# Fitting an antibody to the helices of ribosomal protein bS20

A helical surface that mixes charged and oily side chains poses an awkward chemical problem. A binder has to cover the hydrophobic patches while finding partners for any polar groups it takes away from water. Our example is the small ribosomal subunit protein bS20 from an unclassified Elusimicrobiota bacterium, and the binder is an antibody Fv. All structures and outcomes here come from computation, not experiment.

The target sequence: MAKLKTGRHTSAIKQNRKAMKRQGENRNSLRKIRTLAKQFEAAVTQKKKAEAGKLLSQCFSAWDKAAKTGLIHDNAASRKKARLSHKLSQLAQAA

The starting antibody: VH: QVQLEQSGAEVKKPGSSVKVSCKASGPGFDDYTISWVRQAPGQGLEWMGRIIPYRGKTNYAQKFQGRVTFTADKSTATSYMELRSLKSEDTAVYYCARTIGYSNPHGLDVWGLGTTVTVSS VL: DIVMTQSPLSLPVIPGEPASISCRSSQSLVSSNGYGLPDWYLQKPGQSPQLLIYLIFMRASGVPDRFSGSGSGTDFTLTISRVEAEDVGVYYCLQGGFSPLLTFGGGTKLEIK

Folding the sequences together gives this model.
Amino acid sequence: MAKLKTGRHTSAIKQNRKAMKRQGENRNSLRKIRTLAKQFEAAVTQKKKAEAGKLLSQCFSAWDKAAKTGLIHDNAASRKKARLSHKLSQLAQAA
Amino acid sequence: QVQLEQSGAEVKKPGSSVKVSCKASGPGFDDYTISWVRQAPGQGLEWMGRIIPYRGKTNYAQKFQGRVTFTADKSTATSYMELRSLKSEDTAVYYCARTIGYSNPHGLDVWGLGTTVTVSS
Amino acid sequence: DIVMTQSPLSLPVIPGEPASISCRSSQSLVSSNGYGLPDWYLQKPGQSPQLLIYLIFMRASGVPDRFSGSGSGTDFTLTISRVEAEDVGVYYCLQGGFSPLLTFGGGTKLEIK
Repeated sequence: MAKLKTGRHTSAIKQNRKAMKRQGENRNSLRKIRTLAKQFEAAVTQKKKAEAGKLLSQCFSAWDKAAKTGLIHDNAASRKKARLSHKLSQLAQAA
Repeated sequence: QVQLEQSGAEVKKPGSSVKVSCKASGPGFDDYTISWVRQAPGQGLEWMGRIIPYRGKTNYAQKFQGRVTFTADKSTATSYMELRSLKSEDTAVYYCARTIGYSNPHGLDVWGLGTTVTVSS
Repeated sequence: DIVMTQSPLSLPVIPGEPASISCRSSQSLVSSNGYGLPDWYLQKPGQSPQLLIYLIFMRASGVPDRFSGSGSGTDFTLTISRVEAEDVGVYYCLQGGFSPLLTFGGGTKLEIK
């Protein structure tokens, strides 16, 4: 009978919908990482030690999750964490 | 809430090997790093190295290179430390400890109770 | 191979008085590579070590605010503003950051006079 190609079109539509959902989730994850890093840098500039430390921990968690899922390379995560850690250390001097 | 349960005390002869286990109870074994730290009687803490269980990636302190192997089993949430060619100087309490995250091997916020290993003739 | 040197080795303190413990690395922990965020640990008598401070100055959960950390370069300090009896034990720094090779300091025994 006449069910030729309908299953293929339905399957292609389902696969395309899944791919677009994944792309949206990836963009949201990258946006979260960038937002956390911006907030961290603002906290460092404003000399908010405790806030900056908490934000750095959140940045580490977001980078670690992104690296675990393959969204970013491990080396990129490590380089970014090292740069942010150096900025945090600028707040550590005794008054 | 994570707890680290270590295997029991061991008495070993020189030249043998020991394998200490460290079982995590609670969530998130895939999300952290396990470090191994030892303490000889009356002495300070000595960092031996670490493992990232979800990747099997290890780093060993130079003193232990070639003598120690860390492994992990995700299905049982258990990490292992094997030390070979034991000497009397290896008599110590062996701790496992975790850090949240994969790329910062410090901030050891959960510790096991320690496993005493005695190496004597 | 970073060597971490702690001082003093022994620190007798009167309860209620401040205390400071120093940790010095053999090379800069905040060099151009951005590594070196030491931790501080306390090992009370008969217990496993416990984390006090990470990222140079961040208190771990449940750690009283009388504990603080500071420093830069090669010199780092743990400060206890008012020592209490439960603070007795051996304090260790751990050089941190993103170096795969970590080293504990030799320890500082804090005791009540």

H: and L: mark heavy- and light-chain residues, and unprefixed residues belong to the target. Numbering is sequential along each chain, with no antibody scheme applied. Each round mutates the best design so far, and its mutations are kept only if the prediction improves.

## Round 1

We begin with H:tyrosine 102 to arginine, L:leucine 37 to phenylalanine and L:phenylalanine 98 to aspartate. H:Tyr102, in CDR-H3, lies against Asp64 and Lys68. L:Leu37 touches Ser85, and L:Phe98 covers Phe60, Lys81 and Ala82.

Predicted binding is worse than that of the starting design. The arginine gains a salt bridge to Asp74 but leaves Lys68, while L:Phe37 still touches Ser85 and the aspartate finds no partner. The new ion pair may not repay the lost packing.

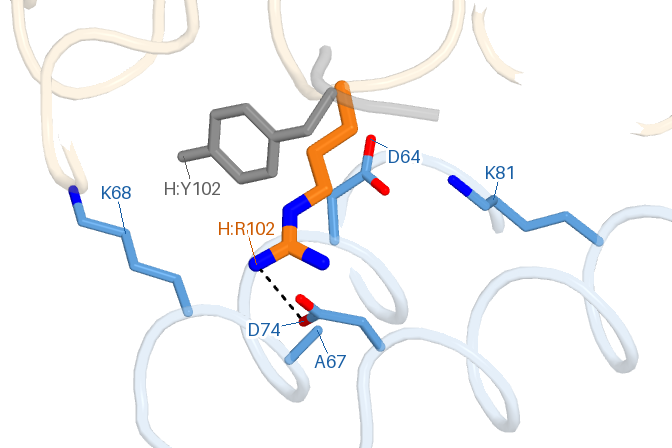
H:tyrosine 102 to arginine near Asp64, Lys68 and Asp74, with the old side chain gray, the new one orange and the target's residues blue. The close-ups each come from a single predicted structure, whose polar contacts are dashed; the text counts only contacts that most of the models share.

## Round 2

This round combines H:arginine 55 to proline, L:tyrosine 54 to phenylalanine, L:phenylalanine 57 to valine and L:phenylalanine 98 to leucine. H:Arg55 pairs with Asp74, L:Tyr54 grazes Ser57, and L:Phe98 reaches Phe60. L:Phe57, in CDR-L2, spans Lys49, Leu88, Leu91 and Ala92.

The variant's modelled affinity comes out behind. Positions H:55 and L:98 lose their contacts, the valine misses Leu91, and L:Gly71 loses a backbone hydrogen bond to Ala92. Any of these could contribute.

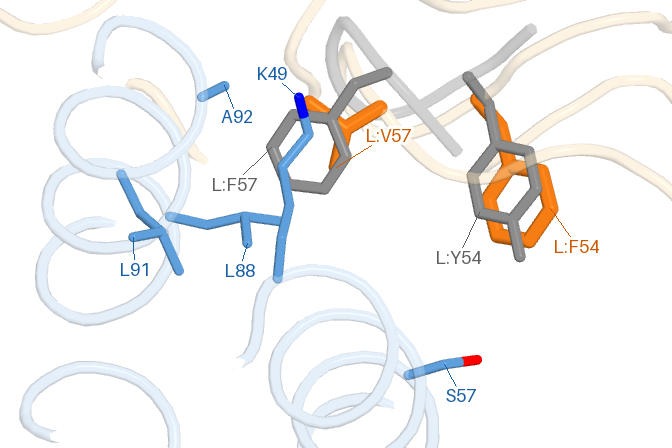
L:phenylalanine 57 to valine and L:tyrosine 54 to phenylalanine, with Lys49, Ser57, Leu88, Leu91 and Ala92.

## Round 3

Both mutations fall in CDR-H3: H:glycine 101 to tryptophan and H:proline 105 to threonine. The glycine only brushes Asp64, and the proline has no steady contact.

The computed call is better, so both are carried forward. The tryptophan lies against Ser57, Phe60 and Ser61 and hydrogen bonds to Ser57, including its backbone. An indole offers a broad face and an NH donor, which suits this mixed surface. H:Asn104 also gains a hydrogen bond to Lys81. The threonine makes no contact, but could contribute by reshaping the loop.

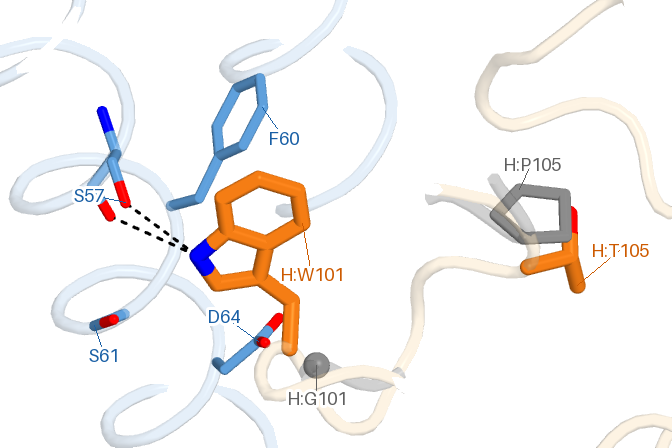
H:glycine 101 to tryptophan and H:proline 105 to threonine, with Ser57, Phe60, Ser61 and Asp64.

## Round 4

Next come H:serine 103 to glycine, H:asparagine 104 to serine, L:serine 31 to aspartate and L:phenylalanine 57 to leucine. H:Ser103 hydrogen bonds to Asp64 and Lys81, and H:Asn104 to Lys81. L:Ser31 has no steady partner, while L:Phe57 touches Lys49, Leu88 and Ala92.

With these mutations, binding would probably be badly compromised. Both heavy-chain positions let go, the leucine misses Lys49, and H:Trp101 loses its bond to the Ser57 backbone. Stripping neighboring polar contacts together may loosen CDR-H3.

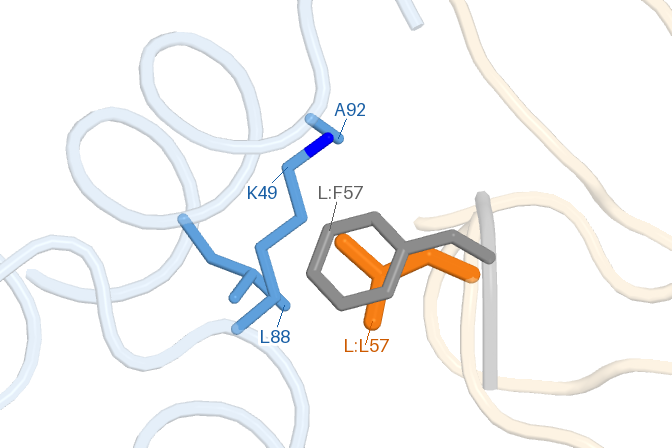
L:phenylalanine 57 to leucine beside Lys49, Leu88 and Ala92.

## Round 5

The mutations are H:tyrosine 54 to leucine, H:tyrosine 102 to aspartate, L:leucine 55 to asparagine and L:methionine 58 to phenylalanine. Both tyrosines contact Lys68, and H:Tyr102 also meets Asp64. L:Leu55 rests on Phe60 and Leu88, and L:Met58 on Ala50, Gly53 and Lys54.

Predicted binding is far worse than that of the best design so far, and no reliable complex emerges. That leaves no contacts to inspect, though an acid beside Asp64 and an amide on an oily patch are plausible liabilities.

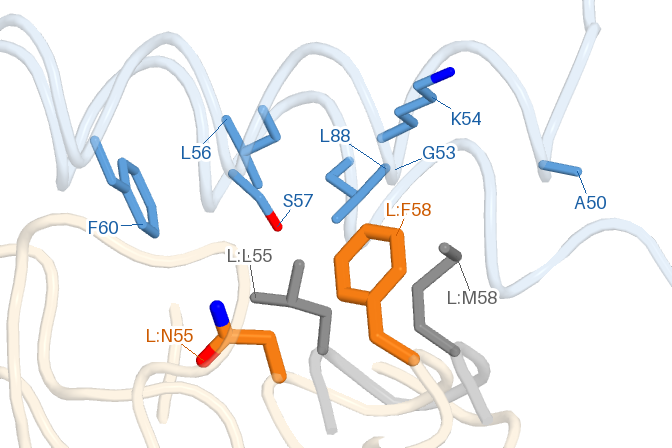
L:methionine 58 to phenylalanine and L:leucine 55 to asparagine, with Ala50, Gly53, Lys54, Phe60 and Leu88.

## Round 6

Here we have H:arginine 55 to aspartate, L:serine 31 to leucine, L:leucine 55 to valine and L:isoleucine 56 to histidine. The arginine engages Asp74 and the Ala67 backbone, and the serine is free. L:Leu55 meets Phe60 and Leu88, while L:Ile56 sits on Ser89 and Ala92.

Modelled affinity falls far behind, again without a trustworthy pose. The aspartate might repel Asp74, and the CDR-L2 replacements might fit the hydrophobic surface poorly.

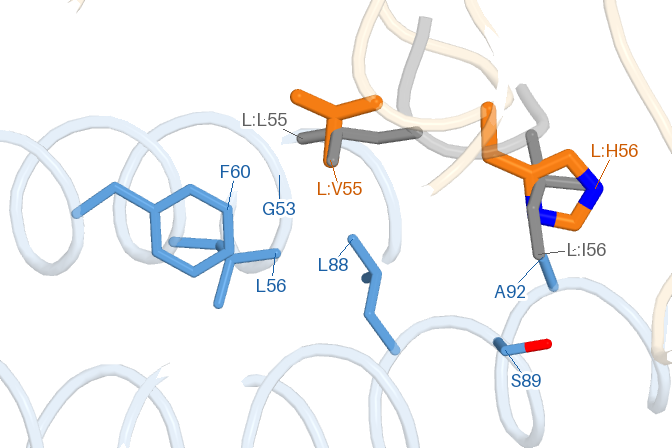
L:leucine 55 to valine and L:isoleucine 56 to histidine, with Phe60, Leu88, Ser89 and Ala92.

## Round 7

This round brings H:arginine 55 to asparagine, L:leucine 29 to tyrosine and L:glycine 34 to alanine. The arginine holds Asp74 and Ala67. In CDR-L1, the leucine is clear of the target and the glycine grazes Ala82.

The prediction is for better binding, and all three are kept. None of the new side chains makes a firm contact, and L:Phe98 loses its packing. Elsewhere, L:Phe57 regains Leu91 and L:Ser72 hydrogen bonds to Gln93. The benefit may be indirect, as the mutated residues' own contacts do not explain it.

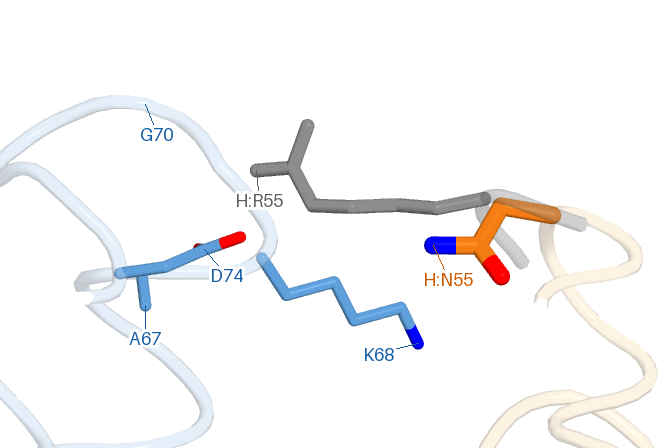
H:arginine 55 to asparagine near Ala67, Lys68 and Asp74.

## Round 8

Now H:serine 103 to glycine accompanies H:asparagine 104 to aspartate. Both original residues hydrogen bond to Lys81, and the serine also to Asp64.

These mutations would be expected to weaken binding. The aspartate forms a salt bridge with Lys81 but sits close to Asp64, so repulsion may offset the attraction. The glycine only skims Asp64, and H:Trp101 loses a bond to Ser57.

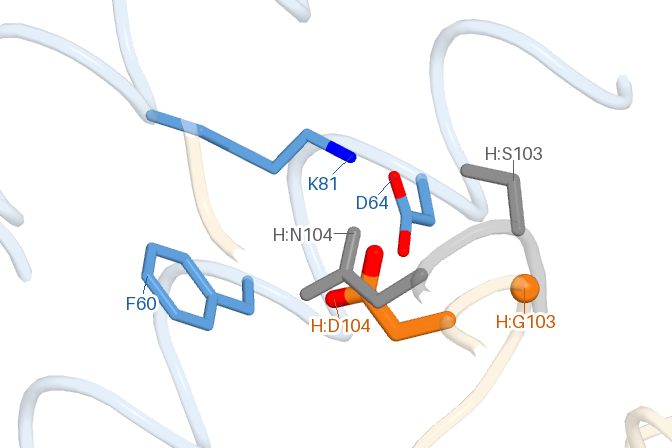
H:asparagine 104 to aspartate and H:serine 103 to glycine, with Phe60, Asp64 and Lys81.

## Round 9

We try H:tyrosine 54 to lysine, at a position touching Lys68, and L:isoleucine 56 to tyrosine, at one touching Ser89 and Ala92.

Computed binding is worse than that of the best design so far. Both replacements keep those neighbors, but H:Asp30 loses a backbone hydrogen bond to Lys68. Setting one lysine against another may be unfavorable.

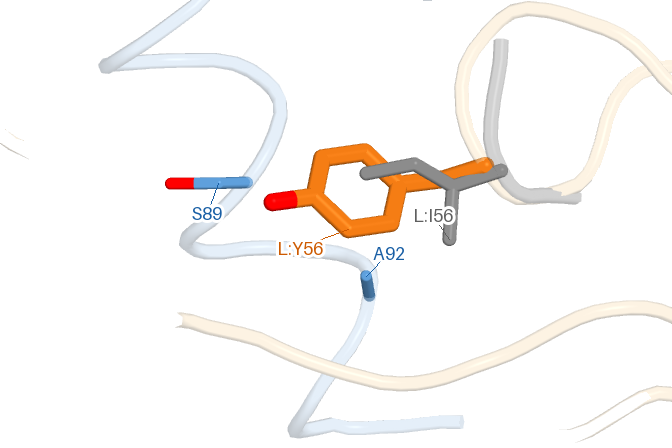
L:isoleucine 56 to tyrosine beside Ser89 and Ala92.

## Round 10

This pair is H:tyrosine 102 to tryptophan and L:leucine 37 to alanine. The tyrosine lies on Asp64 and Lys68, and the leucine on Ser85.

Predicted affinity comes out behind. The tryptophan adds contact with Ala67 and a backbone bond to Asp64, but H:Asp30, H:Trp101 and H:Ser103 each lose hydrogen bonding, and the alanine cannot reach Ser85. The larger ring may disturb its neighbors.

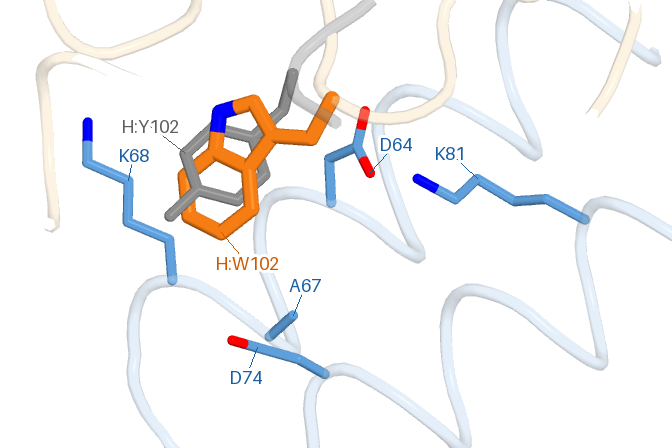
H:tyrosine 102 to tryptophan near Asp64, Ala67 and Lys68, with the old binder laid onto the new pose.

## Round 11

H:serine 103 to tryptophan joins L:alanine 34 to leucine, L:leucine 37 to phenylalanine and L:phenylalanine 57 to leucine. The serine bonds to Asp64 and Lys81, the alanine grazes Ala82, and the leucine touches Ser85. The phenylalanine covers the patch around Leu91.

The computed call is far worse. H:Trp103 abandons the serine's partners for Asp74 and Ala77, H:Trp101 loses its bonds to Ser57, and L:Leu57 misses Leu91. Bulk at H:103 probably displaces the loop.

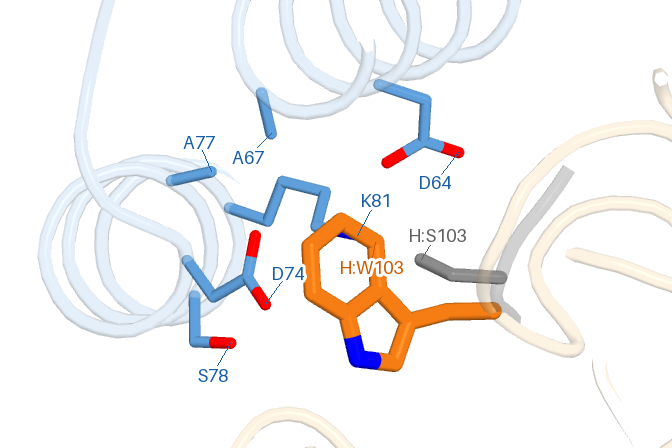
H:serine 103 to tryptophan, with Asp64, Asp74, Ala77 and Lys81.

## Round 12

The mutations are H:tyrosine 54 to leucine and L:leucine 37 to isoleucine, at positions touching Lys68 and Ser85 respectively.

Binding would probably be severely compromised. Both contacts survive, yet the antibody shifts. It gains light-chain packing while losing the H:Trp101 bonds to Ser57 and the H:Asp30 bond to Lys68. Side-chain shape at one or both positions may help set the docking angle.

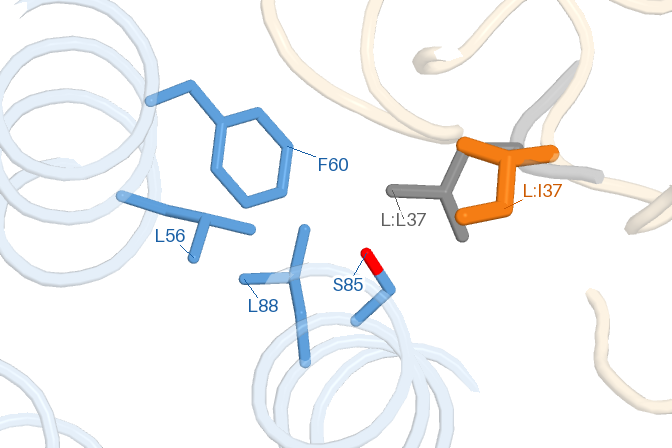
L:leucine 37 to isoleucine, with Leu56, Phe60, Ser85 and Leu88.

## Round 13

H:serine 103 to histidine comes with L:phenylalanine 57 to valine. The serine links Asp64 and Lys81, and the ring spans Lys49, Leu88, Leu91 and Ala92.

Predicted binding is much worse than that of the best design so far. The histidine moves to Asp74, and H:Trp101 loses its Ser57 bonds, echoing round 11. The valine retains only Ala92 and seems too short for this patch.

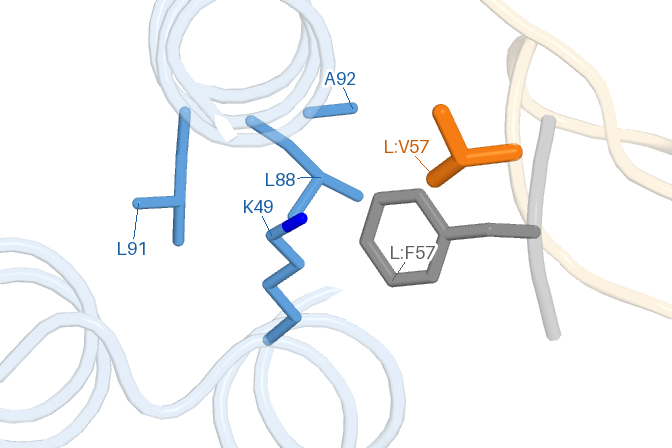
L:phenylalanine 57 to valine, with Lys49, Leu88, Leu91 and Ala92.

## Round 14

We make H:glycine 28 to asparagine, H:asparagine 55 to arginine and L:phenylalanine 57 to leucine. Of the old residues, only the phenylalanine has steady contacts, including Leu88 and Leu91.

Modelled affinity trails the best design so far. The arginine recovers Asp74 and Ala67, and H:Asn28 stays free, but L:Leu57 misses both target leucines. That lost packing is a likely cost.

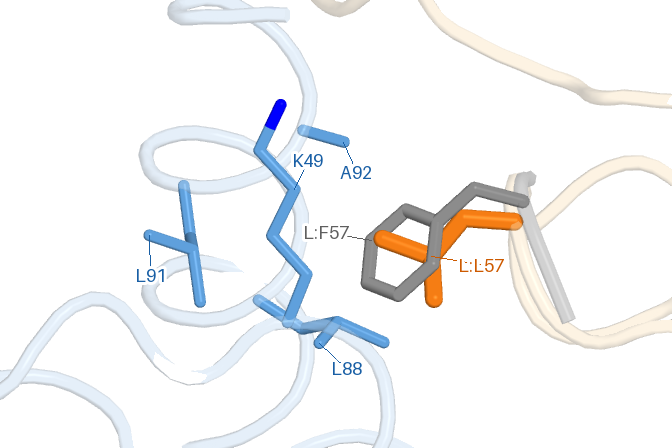
L:phenylalanine 57 to leucine, with Lys49, Leu88, Leu91 and Ala92.

## Round 15

The set is H:threonine 33 to serine, H:tryptophan 101 to tyrosine and H:asparagine 104 to aspartate. The threonine has no steady contact, the tryptophan engages Ser57 and Phe60, and the asparagine bonds to Lys81.

The prediction is for far worse binding. The tyrosine keeps most of the tryptophan's contacts, except the bond to the Ser57 backbone. The aspartate pairs with Lys81, while H:Ser103 loses its backbone bond to Asp64. These modest changes only partly explain so large a drop.

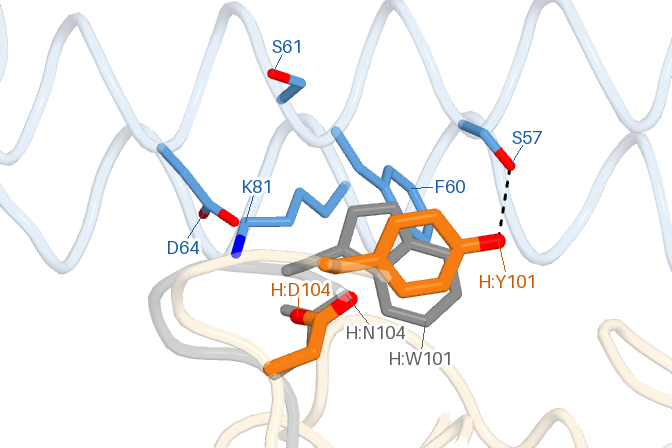
H:tryptophan 101 to tyrosine and H:asparagine 104 to aspartate, with Ser57, Phe60, Asp64 and Lys81.

## Round 16

This round combines H:asparagine 55 to arginine, H:threonine 99 to serine, H:tyrosine 102 to leucine and H:serine 103 to glycine. The first two positions lack steady contacts. The tyrosine rests on Asp64 and Lys68, and H:Ser103 bonds to Asp64 and Lys81.

Binding would probably be improved, so all four are adopted. The arginine pairs with Asp74, the leucine keeps the tyrosine's packing, and the glycine holds Asp64 through its backbone. Unlike in rounds 4 and 8, H:Asn104 remains, which may make the serine's hydroxyl dispensable. No single mutation can take the credit.

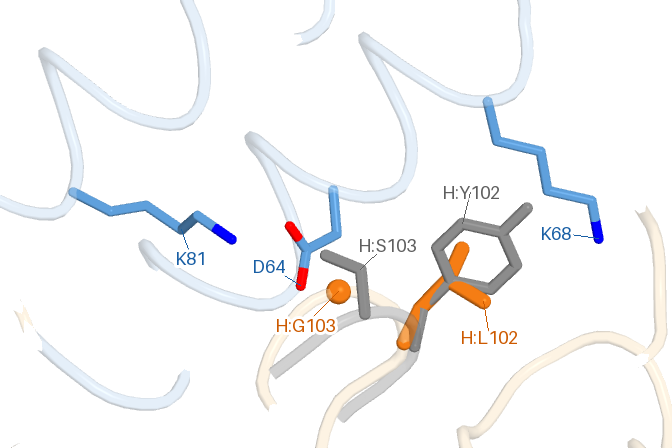
H:tyrosine 102 to leucine and H:serine 103 to glycine, with Asp64, Lys68 and Lys81.

## Round 17

Here the mutations are H:glycine 103 to serine, L:leucine 55 to proline and L:isoleucine 56 to leucine. The glycine bonds to Asp64, L:Leu55 lies against Leu56, Phe60 and Leu88, and L:Ile56 meets Ser89 and Ala92.

Predicted binding is far worse, with no dependable pose. Serine was tolerated at H:103 earlier, so suspicion falls on CDR-L2, where proline could distort the backbone and shorten the reach of L:55.

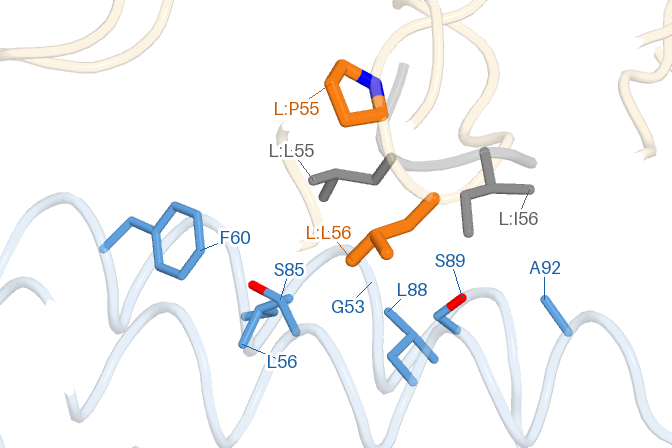
L:isoleucine 56 to leucine and L:leucine 55 to proline, with Leu56, Phe60, Leu88, Ser89 and Ala92.

## What this target wants

The best design comes from round 16. It has a confidently modelled interface and is predicted to bind far better than the start. It carries H:Ser99, H:Trp101, H:Leu102, H:Gly103, H:Thr105, L:Tyr29 and L:Ala34, with H:55 back at arginine.

Its sequence: VH: QVQLEQSGAEVKKPGSSVKVSCKASGPGFDDYTISWVRQAPGQGLEWMGRIIPYRGKTNYAQKFQGRVTFTADKSTATSYMELRSLKSEDTAVYYCARSIWLGNTHGLDVWGLGTTVTVSS VL: DIVMTQSPLSLPVIPGEPASISCRSSQSYVSSNAYGLPDWYLQKPGQSPQLLIYLIFMRASGVPDRFSGSGSGTDFTLTISRVEAEDVGVYYCLQGGFSPLLTFGGGTKLEIK

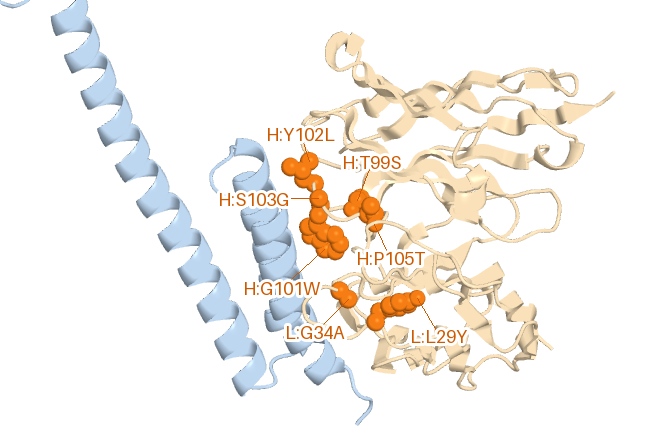
The final complex, with the target pale blue, the binder pale orange and the side chains that differ from the start as orange spheres.

The predictions favor hydrophobic coverage from CDR-L2: leucine at L:55 against Leu56, Phe60 and Leu88, isoleucine at L:56 over Ser89 and Ala92, and phenylalanine at L:57 reaching Leu88 and Leu91. Nearby, they favor keeping leucine at L:37 against Ser85.

In CDR-H3, they favor tryptophan at H:101, on Phe60 and hydrogen bonded to Ser57. Leucine or tyrosine suits H:102, a small residue at H:103 lets the backbone reach Asp64, and neutral asparagine at H:104 serves Lys81. Around Lys68, they retain H:Asp30, H:Asp31 and H:Tyr54. The salt bridge from H:Arg55 to Asp74 appears optional.

Since mutations always came in groups, each preference is an inference. The predictions argue against replacing L:Leu55, shrinking L:Phe57, adding bulk at H:103, placing acids near Asp64, or gaining a new contact at the expense of the hydrogen bonds to Ser57.